Mutating an antibody against a TonB C-terminal domain

The target is a TonB C-terminal domain-containing protein from Microvirga: MPEGIQGVVRPNSKAGRVLHINTLREVFQALQACWHPPGGSGYSGQEITLRLSFKRNGEVLGKPRITYYKPGTQGEQRESFTRSVREAFERCTPFPFTESFGAAIAGRIFSFRFVDAQPM

The starting antibody's heavy (HC) and light (LC) variable domains, each numbered sequentially, are: VH: EVQLQQSGTVLARPGTSVKMSCKASGYTFTDSDIHWVKQRPGQGLEWIGSIDIEKGKTNYKQKFKGKAKLTAVTSASTAYMEVNSLTNEDSAVYYCTREPDFELLDYWGQGTLVTVSA VL: DIQMTQTTSSLSASLGDRVTIGCRASQDIGDHRNWYQQKPDGAVRLLIYYANNLQSGVPSRFSGSGSGTHFSLTISNLEQEDIGTYFCHQDLTDTETFGSGTKLEIK

Here is the predicted structure of the unmutated complex.
């Protein structure tokens, strides 16, 4: 079982911009808005679990690491999938943490499952 | 079938430069960084530096700044390292290896042997 | 820069043995600690990443343990194919570092 604060991130091109992040839910919403999986209109079936932490100012702390990978069904490139996740963090961090939220979660471990598959 | 194929053995004289290549196949070249590692005979592995292929950003261990230069030609899926002002201390096997995002140095080239002798 | 120290430069062990190779980091590197194997022919492969995750294709007899300052690689049930040199590695910082290596020989 992954340690830390856990959640699922799915692509959501309709998600609005979050001006202030004060809750765990808002972190996941921000990531869903930021993440654009590779390829066209379909789901690849790919998934990664990414372990990372944030600084109190919303920057990523250290180097995030993959702890699980599920391949797609059509021979999709793993590296392109992971690059799309890196681009999400580059595009949208530092996250706009409120002072109180940033203080509460600084250095805490997150496990994000980035899932490019139809919701069940 | 990720492969990193490195250029052949170099015999060089002191004071000259060598430019070696690392040709990637089996993945999208711009989706991973390329790292370079030095190994002198009978010695361990020494990290030289890395290049972000997509953005061209380089990072070097302090002792190799100005000594090694990392470049890439994306249309040829090839990374290069040039080592200047060669001395006997530069005689080594030089490896290229790739680092996909959020991963480690998972595939290594076969190494390029550089021998510097008067 | 972060120094990675492997105090044991070589080890001799018998087939079937349990071997532990240690590494010390000059500062706390957390889980950003990895292990590489170099075969006698020079080929290098990743064994353990992010503290204790086993790379695909690596036998489960390899494992990582320890802390961000003192950590180890364990090989249980040593096999002939395990001969080679083992390097610890840190990638916490942009300037990555390898240990000096521990050569494993089968007696």
């Amino acid at each position: 079982m992954p340690e830390g604060i856990q959640g699922v991130v799915r692509p959501n091109s309709k998600a609005g911009r979050v001006l202030h992040i004060n809750t765990l839910r808002e972190v996941f919403q921000a990531l869903q808005a930021c993440w654009h999986p590779p390829g066209g209109s379909g789901y690849s079936g790919q998934e990664i679990t990414l372990r990372l932490s944030f600084k109190r100012n919303g920057e990523v702390l250290g180097k995030p690491r993959i702890t699980y990978y599920k391949p797609g069904t059509q021979g999709e490139q793993r590296e392109s999938f992971t690059r799309s996740v890196r681009e999400a963090f580059e595009r949208c961090t530092p996250f706009p943490f409120t002072e109180s939220f940033g203080a509460a979660i600084a250095g805490r471990i997150f496990s994000f499952r980035f899932v490019d598959a139809q919701p069940m | 079938e990720v492969q990193l194929q490195q250029s052949g053995t170099v015999l060089a004289r002191p004071g000259t430069s060598v430019k070696m290549s690392c040709k990637a196949s089996g993945y999208t070249f711009t989706d991973s960084d390329i790292h370079w590692v030095k190994q002198r005979p009978g010695q361990g592995l020494e990290w030289i530096g890395s290049i972000d292929i997509e953005k061209g950003k380089t990072n070097y261990k302090q002792k190799f700044k100005g000594k090694a230069k990392l470049t890439a030609v994306t249309s040829a899926s090839t990374a290069y390292m040039e080592v200047n002002s060669l001395t006997n201390e530069d005689s080594a096997v030089y490896y290229c290896t790739r680092e996909p995002d959020f991963e480690l140095l998972d595939y290594w080239g076969q190494g390029t042997l550089v021998t510097v002798s008067a | 820069d972060i120094q990675m120290t492997q105090t044991t430069s070589s080890l001799s062990a018998s087939l079937g043995d349990r071997v532990t190779i240690g590494c010390r980091a000059s500062q706390d590197i957390g889980d950003h600690r990895n292990w590489y194997q170099q075969k006698p022919d020079g080929a290098v492969r990743l064994l353990i990443y992010y503290a204790n995750n086993l790379q695909s294709g690596v036998p489960s007899r390899f494992s990582g343990s320890g802390s961000g300052t003192h950590f180890s690689l364990t090989i249980s049930n040593l096999e002939q194919e395990d001969i080679g040199t083992y390097f610890c590695h840190q990638d916490l910082t942009d300037t990555e570092t390898f240990g000096s290596g521990t050569k494993l020989e089968i007696k």

All structures and binding effects described here are computed, not measured.

The first variant mutates HC glutamate 103 to proline and LC aspartate 94 to leucine. Glu103, in CDR-H3, rests against target Ile66 and forms a salt bridge with Arg78, while Asp94 grazes target Lys63. The pair is predicted to weaken binding greatly, and no reliable complex emerges. Proline cannot keep the salt bridge and may distort the loop.

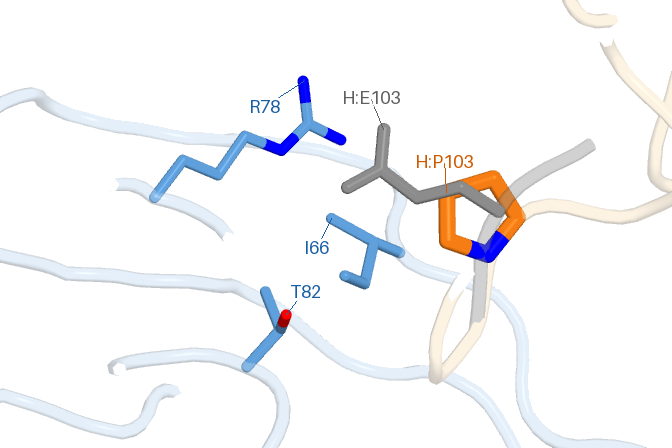
HC glutamate 103 to proline beside target Ile66, Arg78 and Thr82, with the old side chain gray, the new one orange and target residues blue. The close-ups each come from a single predicted structure, whose polar contacts are dashed; a bond that most other predictions lack is treated as absent in the text.

The next variant changes HC aspartate 52 to leucine, glutamate 99 to aspartate and proline 100 to asparagine. Asp52 pairs with target Arg86, Pro100 lies against target Glu79, and Glu99 has no stable contact. Together they are predicted to diminish binding. The antibody shifts, and Asp99 reaches target Lys63 and Arg65, but Leu52 and Asn100 make no lasting contact. The new salt bridges apparently cannot offset the losses.

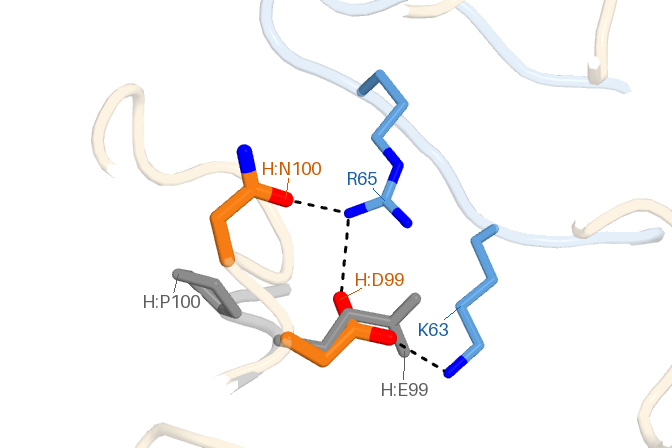
HC glutamate 99 to aspartate and proline 100 to asparagine near target Lys63 and Arg65, with the old binder superimposed on the new pose.

HC threonine 28 to isoleucine is tried with LC aspartate 91 to arginine. Thr28 brushes target Gln77 and Ser80; Asp91, in CDR-L3, forms a salt bridge with target Arg65 and a backbone hydrogen bond to Lys63. This combination is predicted to diminish binding sharply. Its placement is uncertain, but an arginine facing two positive residues plausibly repels them.

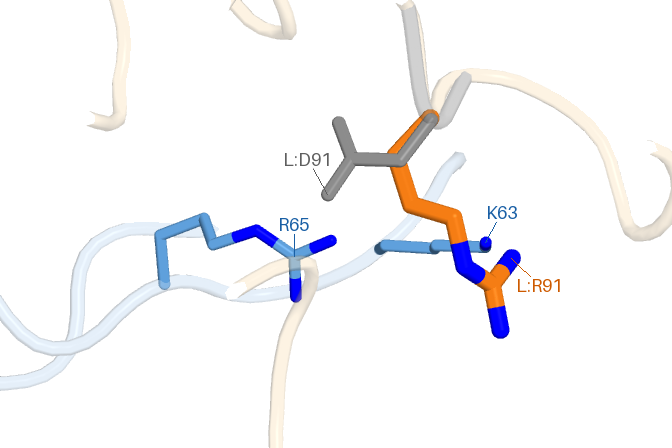
LC aspartate 91 to arginine near target Lys63 and Arg65, with the variant superimposed on the earlier pose.

Another variant combines HC arginine 98 to lysine with glutamate 99 to aspartate. Arg98 lies against target Glu79 in a salt bridge, while Glu99 holds nothing steadily. These mutations are predicted to weaken binding. Asp99 again pairs with target Lys63 and Arg65, but Lys98 loses Glu79, suggesting that arginine's reach and shape matter alongside its charge.

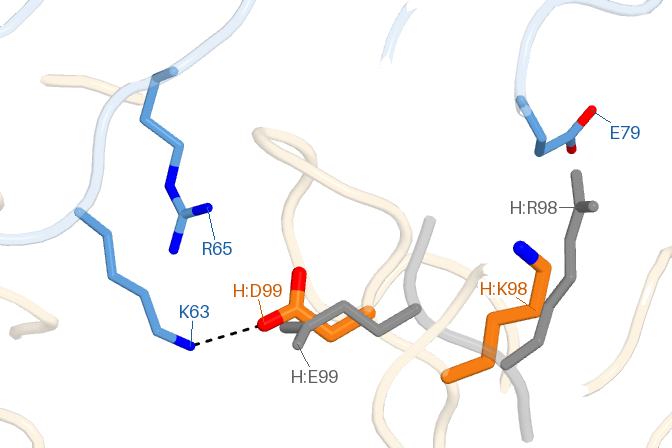
HC arginine 98 to lysine and glutamate 99 to aspartate, with target Lys63, Arg65 and Glu79.

LC tyrosine 49 to proline alters a framework residue that only skims target Ile66. The mutation is predicted to boost binding, and this variant replaces the starting antibody as the template. Pro49 has no stable target contact, and HC Pro100 loses its contact with target Glu79, so the contacts do not explain the gain.

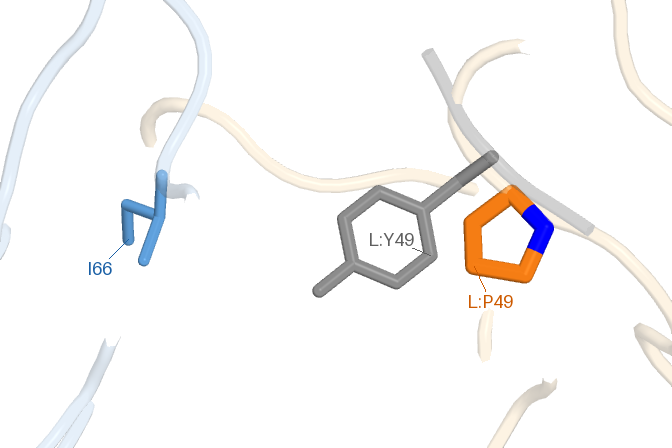
LC tyrosine 49 to proline near target Ile66.

Next come HC phenylalanine 102 to leucine and LC leucine 92 to arginine. Phe102, in CDR-H3, nestles among target Leu50, Pro64, Arg65, Ile66, Thr82, Val85 and Arg86; Leu92 grazes target Lys63. The variant is predicted to weaken binding substantially. Leu102 occupies the same pocket but misses Arg65 and Thr82, and Arg92 finds no partner. Poorer filling of the pocket, added positive charge near Lys63, or both could be responsible.

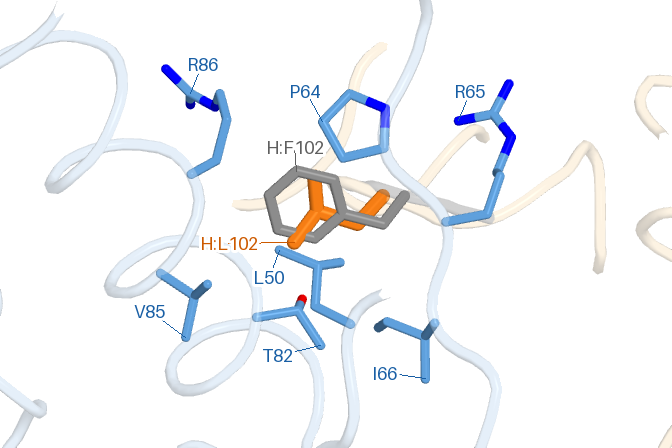
HC phenylalanine 102 to leucine among target Leu50, Pro64, Arg65, Ile66, Thr82, Val85 and Arg86.

HC leucine 104 to serine is paired with LC histidine 32 to asparagine. Leu104 lightly touches target Arg65, while His32, in CDR-L1, hydrogen-bonds to it and leans on Lys63. The pair is predicted to strengthen binding and joins the template. Asn32 keeps the hydrogen bond but leaves Lys63, and Ser104 only grazes Arg65. No added contact accounts for the improvement, though serine may suit this charged neighborhood better than leucine.

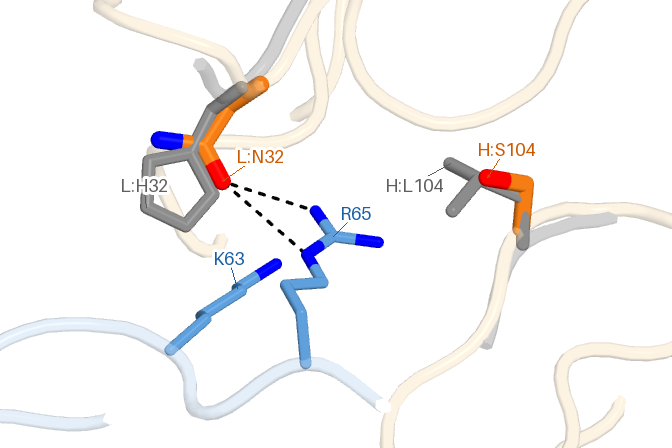
LC histidine 32 to asparagine and HC leucine 104 to serine, with target Lys63 and Arg65.

The following variant carries HC serine 32 to glycine, HC aspartate 101 to serine and LC asparagine 32 to phenylalanine. Ser32 skims target Glu79 and Arg83, Asp101 forms salt bridges with target Arg83 and Arg86, and Asn32 hydrogen-bonds to target Arg65. The three are predicted to boost binding, and all enter the template. Gly32 grazes Arg83, Ser101 fits against target Thr82 and Arg86, and Phe32 covers target Lys63. HC Phe102 also gains a backbone hydrogen bond to Arg65. A closer fit may outweigh the lost salt bridges, although no single mutation can be credited.

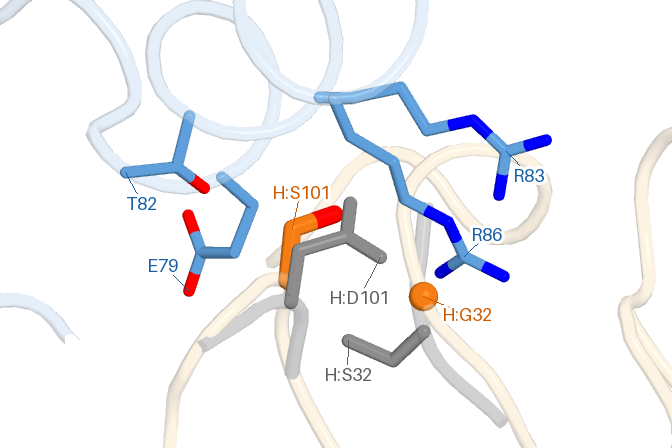
HC aspartate 101 to serine and serine 32 to glycine, with target Glu79, Thr82, Arg83 and Arg86.

In CDR-H1, HC glycine 26 to asparagine, tyrosine 27 to tryptophan and aspartate 33 to glutamate are tested together. Gly26 and Tyr27 brush target Gln77, Tyr27 also brushes Glu79, and Asp33 pairs with target Arg86. This set is predicted to diminish binding markedly. Trp27 merely grazes Glu79, while Asn26 and Glu33 hold nothing. HC Asp31 loses its hydrogen bond to target Ser80 and sits near negative Glu79, so the larger side chains may displace the loop.

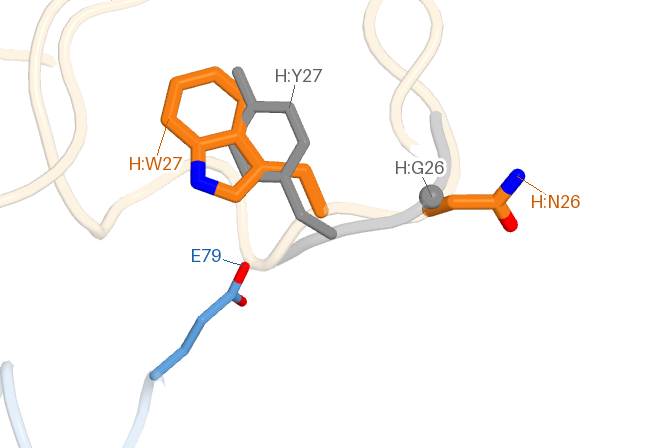
HC tyrosine 27 to tryptophan and glycine 26 to asparagine near target Glu79, with the old binder superimposed on the new pose.

Another set mutates HC glycine 32 to alanine, arginine 98 to asparagine and serine 104 to lysine. In the current template, Gly32 skims target Arg83, Arg98 pairs with target Glu79, and Ser104 hydrogen-bonds to target Arg65. The variant is predicted to weaken binding severely. None of the replacements makes a stable contact, and HC Phe102 loses its backbone bonds to target Arg65 and Ile66. Losing the Glu79 salt bridge and placing lysine near Arg65 are both likely costs.

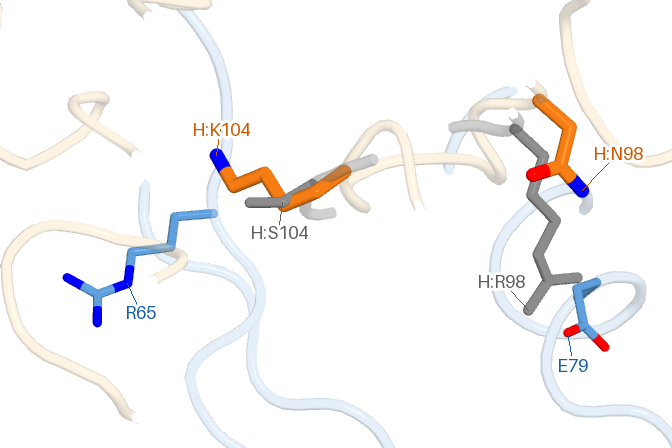
HC arginine 98 to asparagine and serine 104 to lysine, with target Arg65 and Glu79.

HC aspartate 31 to tryptophan accompanies LC phenylalanine 32 to tryptophan. Asp31 lies along target Glu79, Ser80 and Arg83, hydrogen-bonding to Ser80, while Phe32 rests on target Lys63. The two are predicted to diminish binding. Trp31 extends to target Gln77 but gives up the Ser80 bonds. Trp32 bonds to the Lys63 backbone, yet LC Tyr50 and Thr93 lose their hydrogen bonds to target Arg51 and Lys63. The added bulk seems to cost more than it supplies.

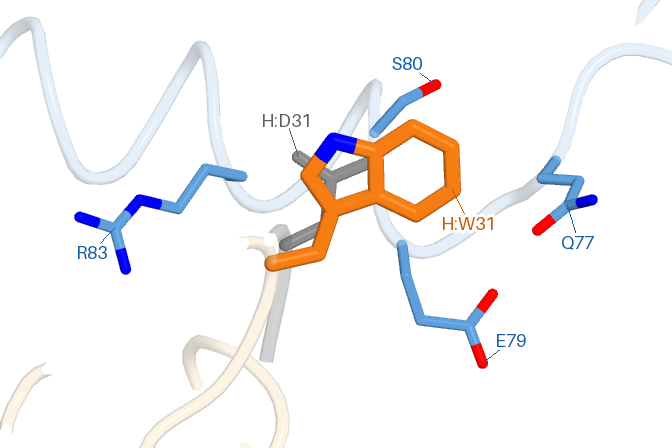
HC aspartate 31 to tryptophan, with target Gln77, Glu79, Ser80 and Arg83.

HC lysine 55 to arginine changes a CDR-H2 residue that pairs with target Glu90 and sits near positive Arg83. It is predicted to leave binding essentially unchanged, so the template keeps lysine. Arg55 lies more closely against Glu90 but preserves both the salt bridge and the unfavorable neighbor, suggesting that either positive side chain serves.

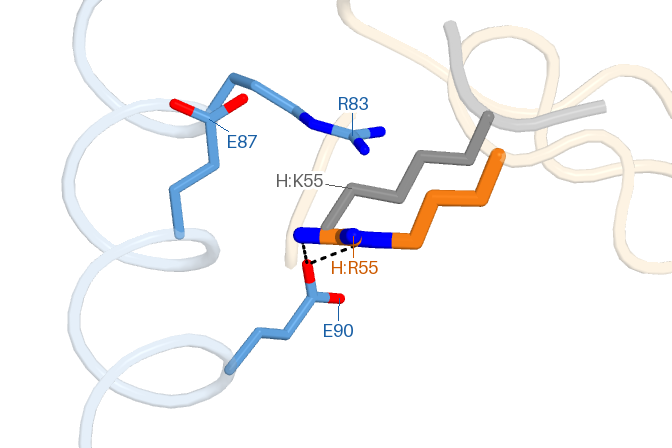
HC lysine 55 to arginine, with target Arg83, Glu87 and Glu90.

HC serine 101 to glutamate is combined with LC tyrosine 50 to aspartate and LC glutamate 96 to tryptophan. Ser101 touches target Thr82 and Arg86, Tyr50 hydrogen-bonds to target Arg51 and rests on Arg65, and Glu96 grazes target Lys63. These mutations are predicted to weaken binding greatly. No trustworthy complex forms in the model, leaving the cause unclear; glutamate may crowd position 101, and aspartate lacks tyrosine's broad ring.

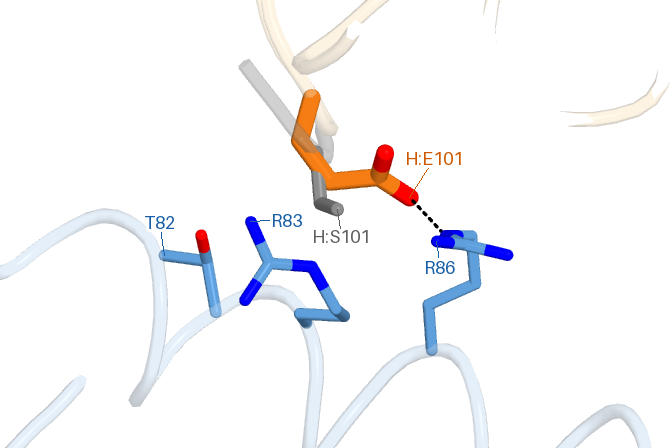
HC serine 101 to glutamate near target Thr82, Arg83 and Arg86.

A further variant has HC aspartate 33 to serine, HC serine 104 to glutamate and LC aspartate 94 to lysine. Asp33 pairs with target Arg86, Ser104 bonds to target Arg65, and Asp94 brushes target Lys63. The combination is predicted to diminish binding steeply. Glu104 gains a salt bridge with Arg65, but Ser33 and Lys94 have no partners, and HC Asp31 loses contacts with target Ser80 and Arg83. One new charge pair apparently cannot repay the wider disruption.

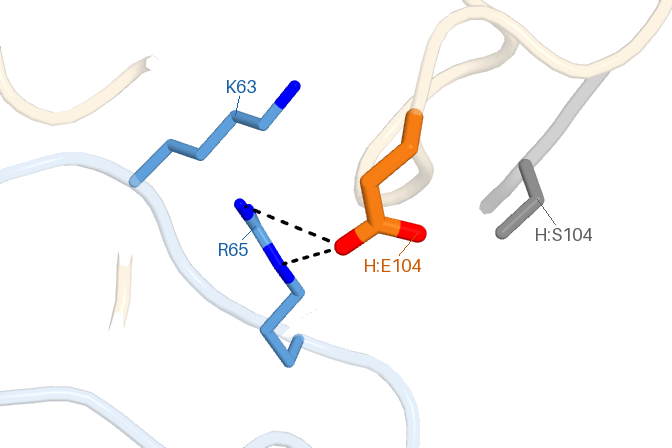
HC serine 104 to glutamate, with target Lys63 and Arg65.

HC aspartate 52 to proline replaces a CDR-H2 residue that now pairs with both target Arg83 and Arg86, though it lies near negative Glu90. Alone, it is predicted to weaken binding. Pro52 only grazes Arg86, and HC Lys55 loses its salt bridge with Glu90. As with leucine earlier, removing this negative charge probably loosens the hold on the target's helix.

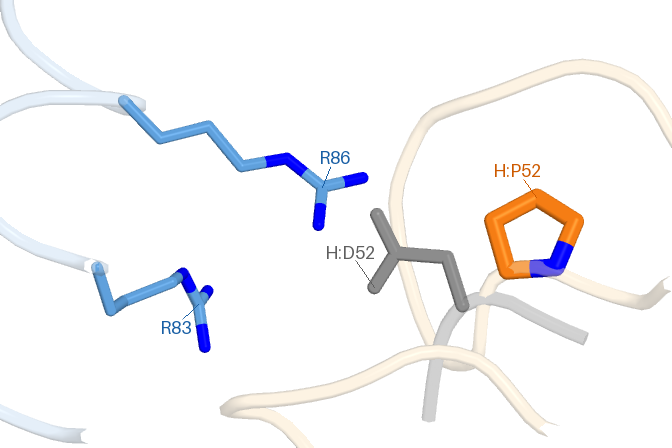
HC aspartate 52 to proline, with target Arg83 and Arg86.

The best design is the template carrying HC Gly32, Ser101 and Ser104 with LC Phe32 and Pro49. Its interface is modelled confidently, and it is predicted to bind far more strongly than the starting antibody: VH: EVQLQQSGTVLARPGTSVKMSCKASGYTFTDGDIHWVKQRPGQGLEWIGSIDIEKGKTNYKQKFKGKAKLTAVTSASTAYMEVNSLTNEDSAVYYCTREPSFESLDYWGQGTLVTVSA VL: DIQMTQTTSSLSASLGDRVTIGCRASQDIGDFRNWYQQKPDGAVRLLIPYANNLQSGVPSRFSGSGSGTHFSLTISNLEQEDIGTYFCHQDLTDTETFGSGTKLEIK

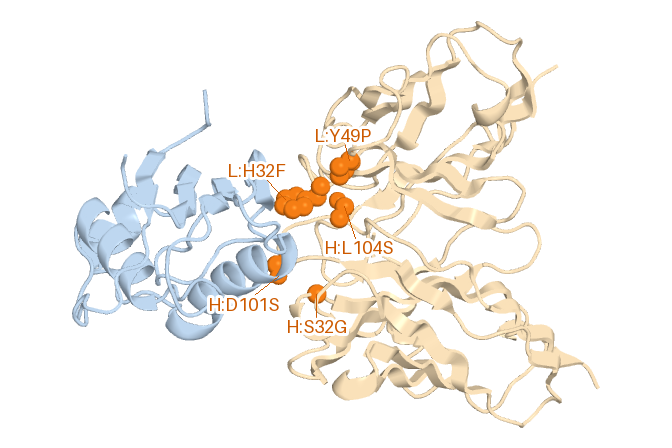
The whole final complex, with the target pale blue, the binder pale orange and side chains that differ from the start as orange spheres.

The predictions favor an aromatic anchor surrounded by well-placed charges. HC Phe102 fills the pocket around target Leu50, Pro64, Ile66 and Val85, with small serines nearby at HC 101 and 104. Along the target's helix, acidic HC Asp33, Asp52, Glu54 and Glu103 meet Arg78, Arg83 and Arg86. HC Asp31 bonds to target Ser80, HC Arg98 pairs with target Glu79, and lysine or arginine at HC 55 meets target Glu90. Target Arg51, Lys63 and Arg65 are served by LC Asp91 and the rings of LC Phe32 and Tyr50.

The predictions disfavor removing Asp52 and, less certainly because these mutations came in groups, shrinking the anchor, replacing Arg98, enlarging CDR-H1 residues or adding positive charge near target Lys63 and Arg65. Extra salt bridges offer no predicted advantage when the surrounding fit suffers.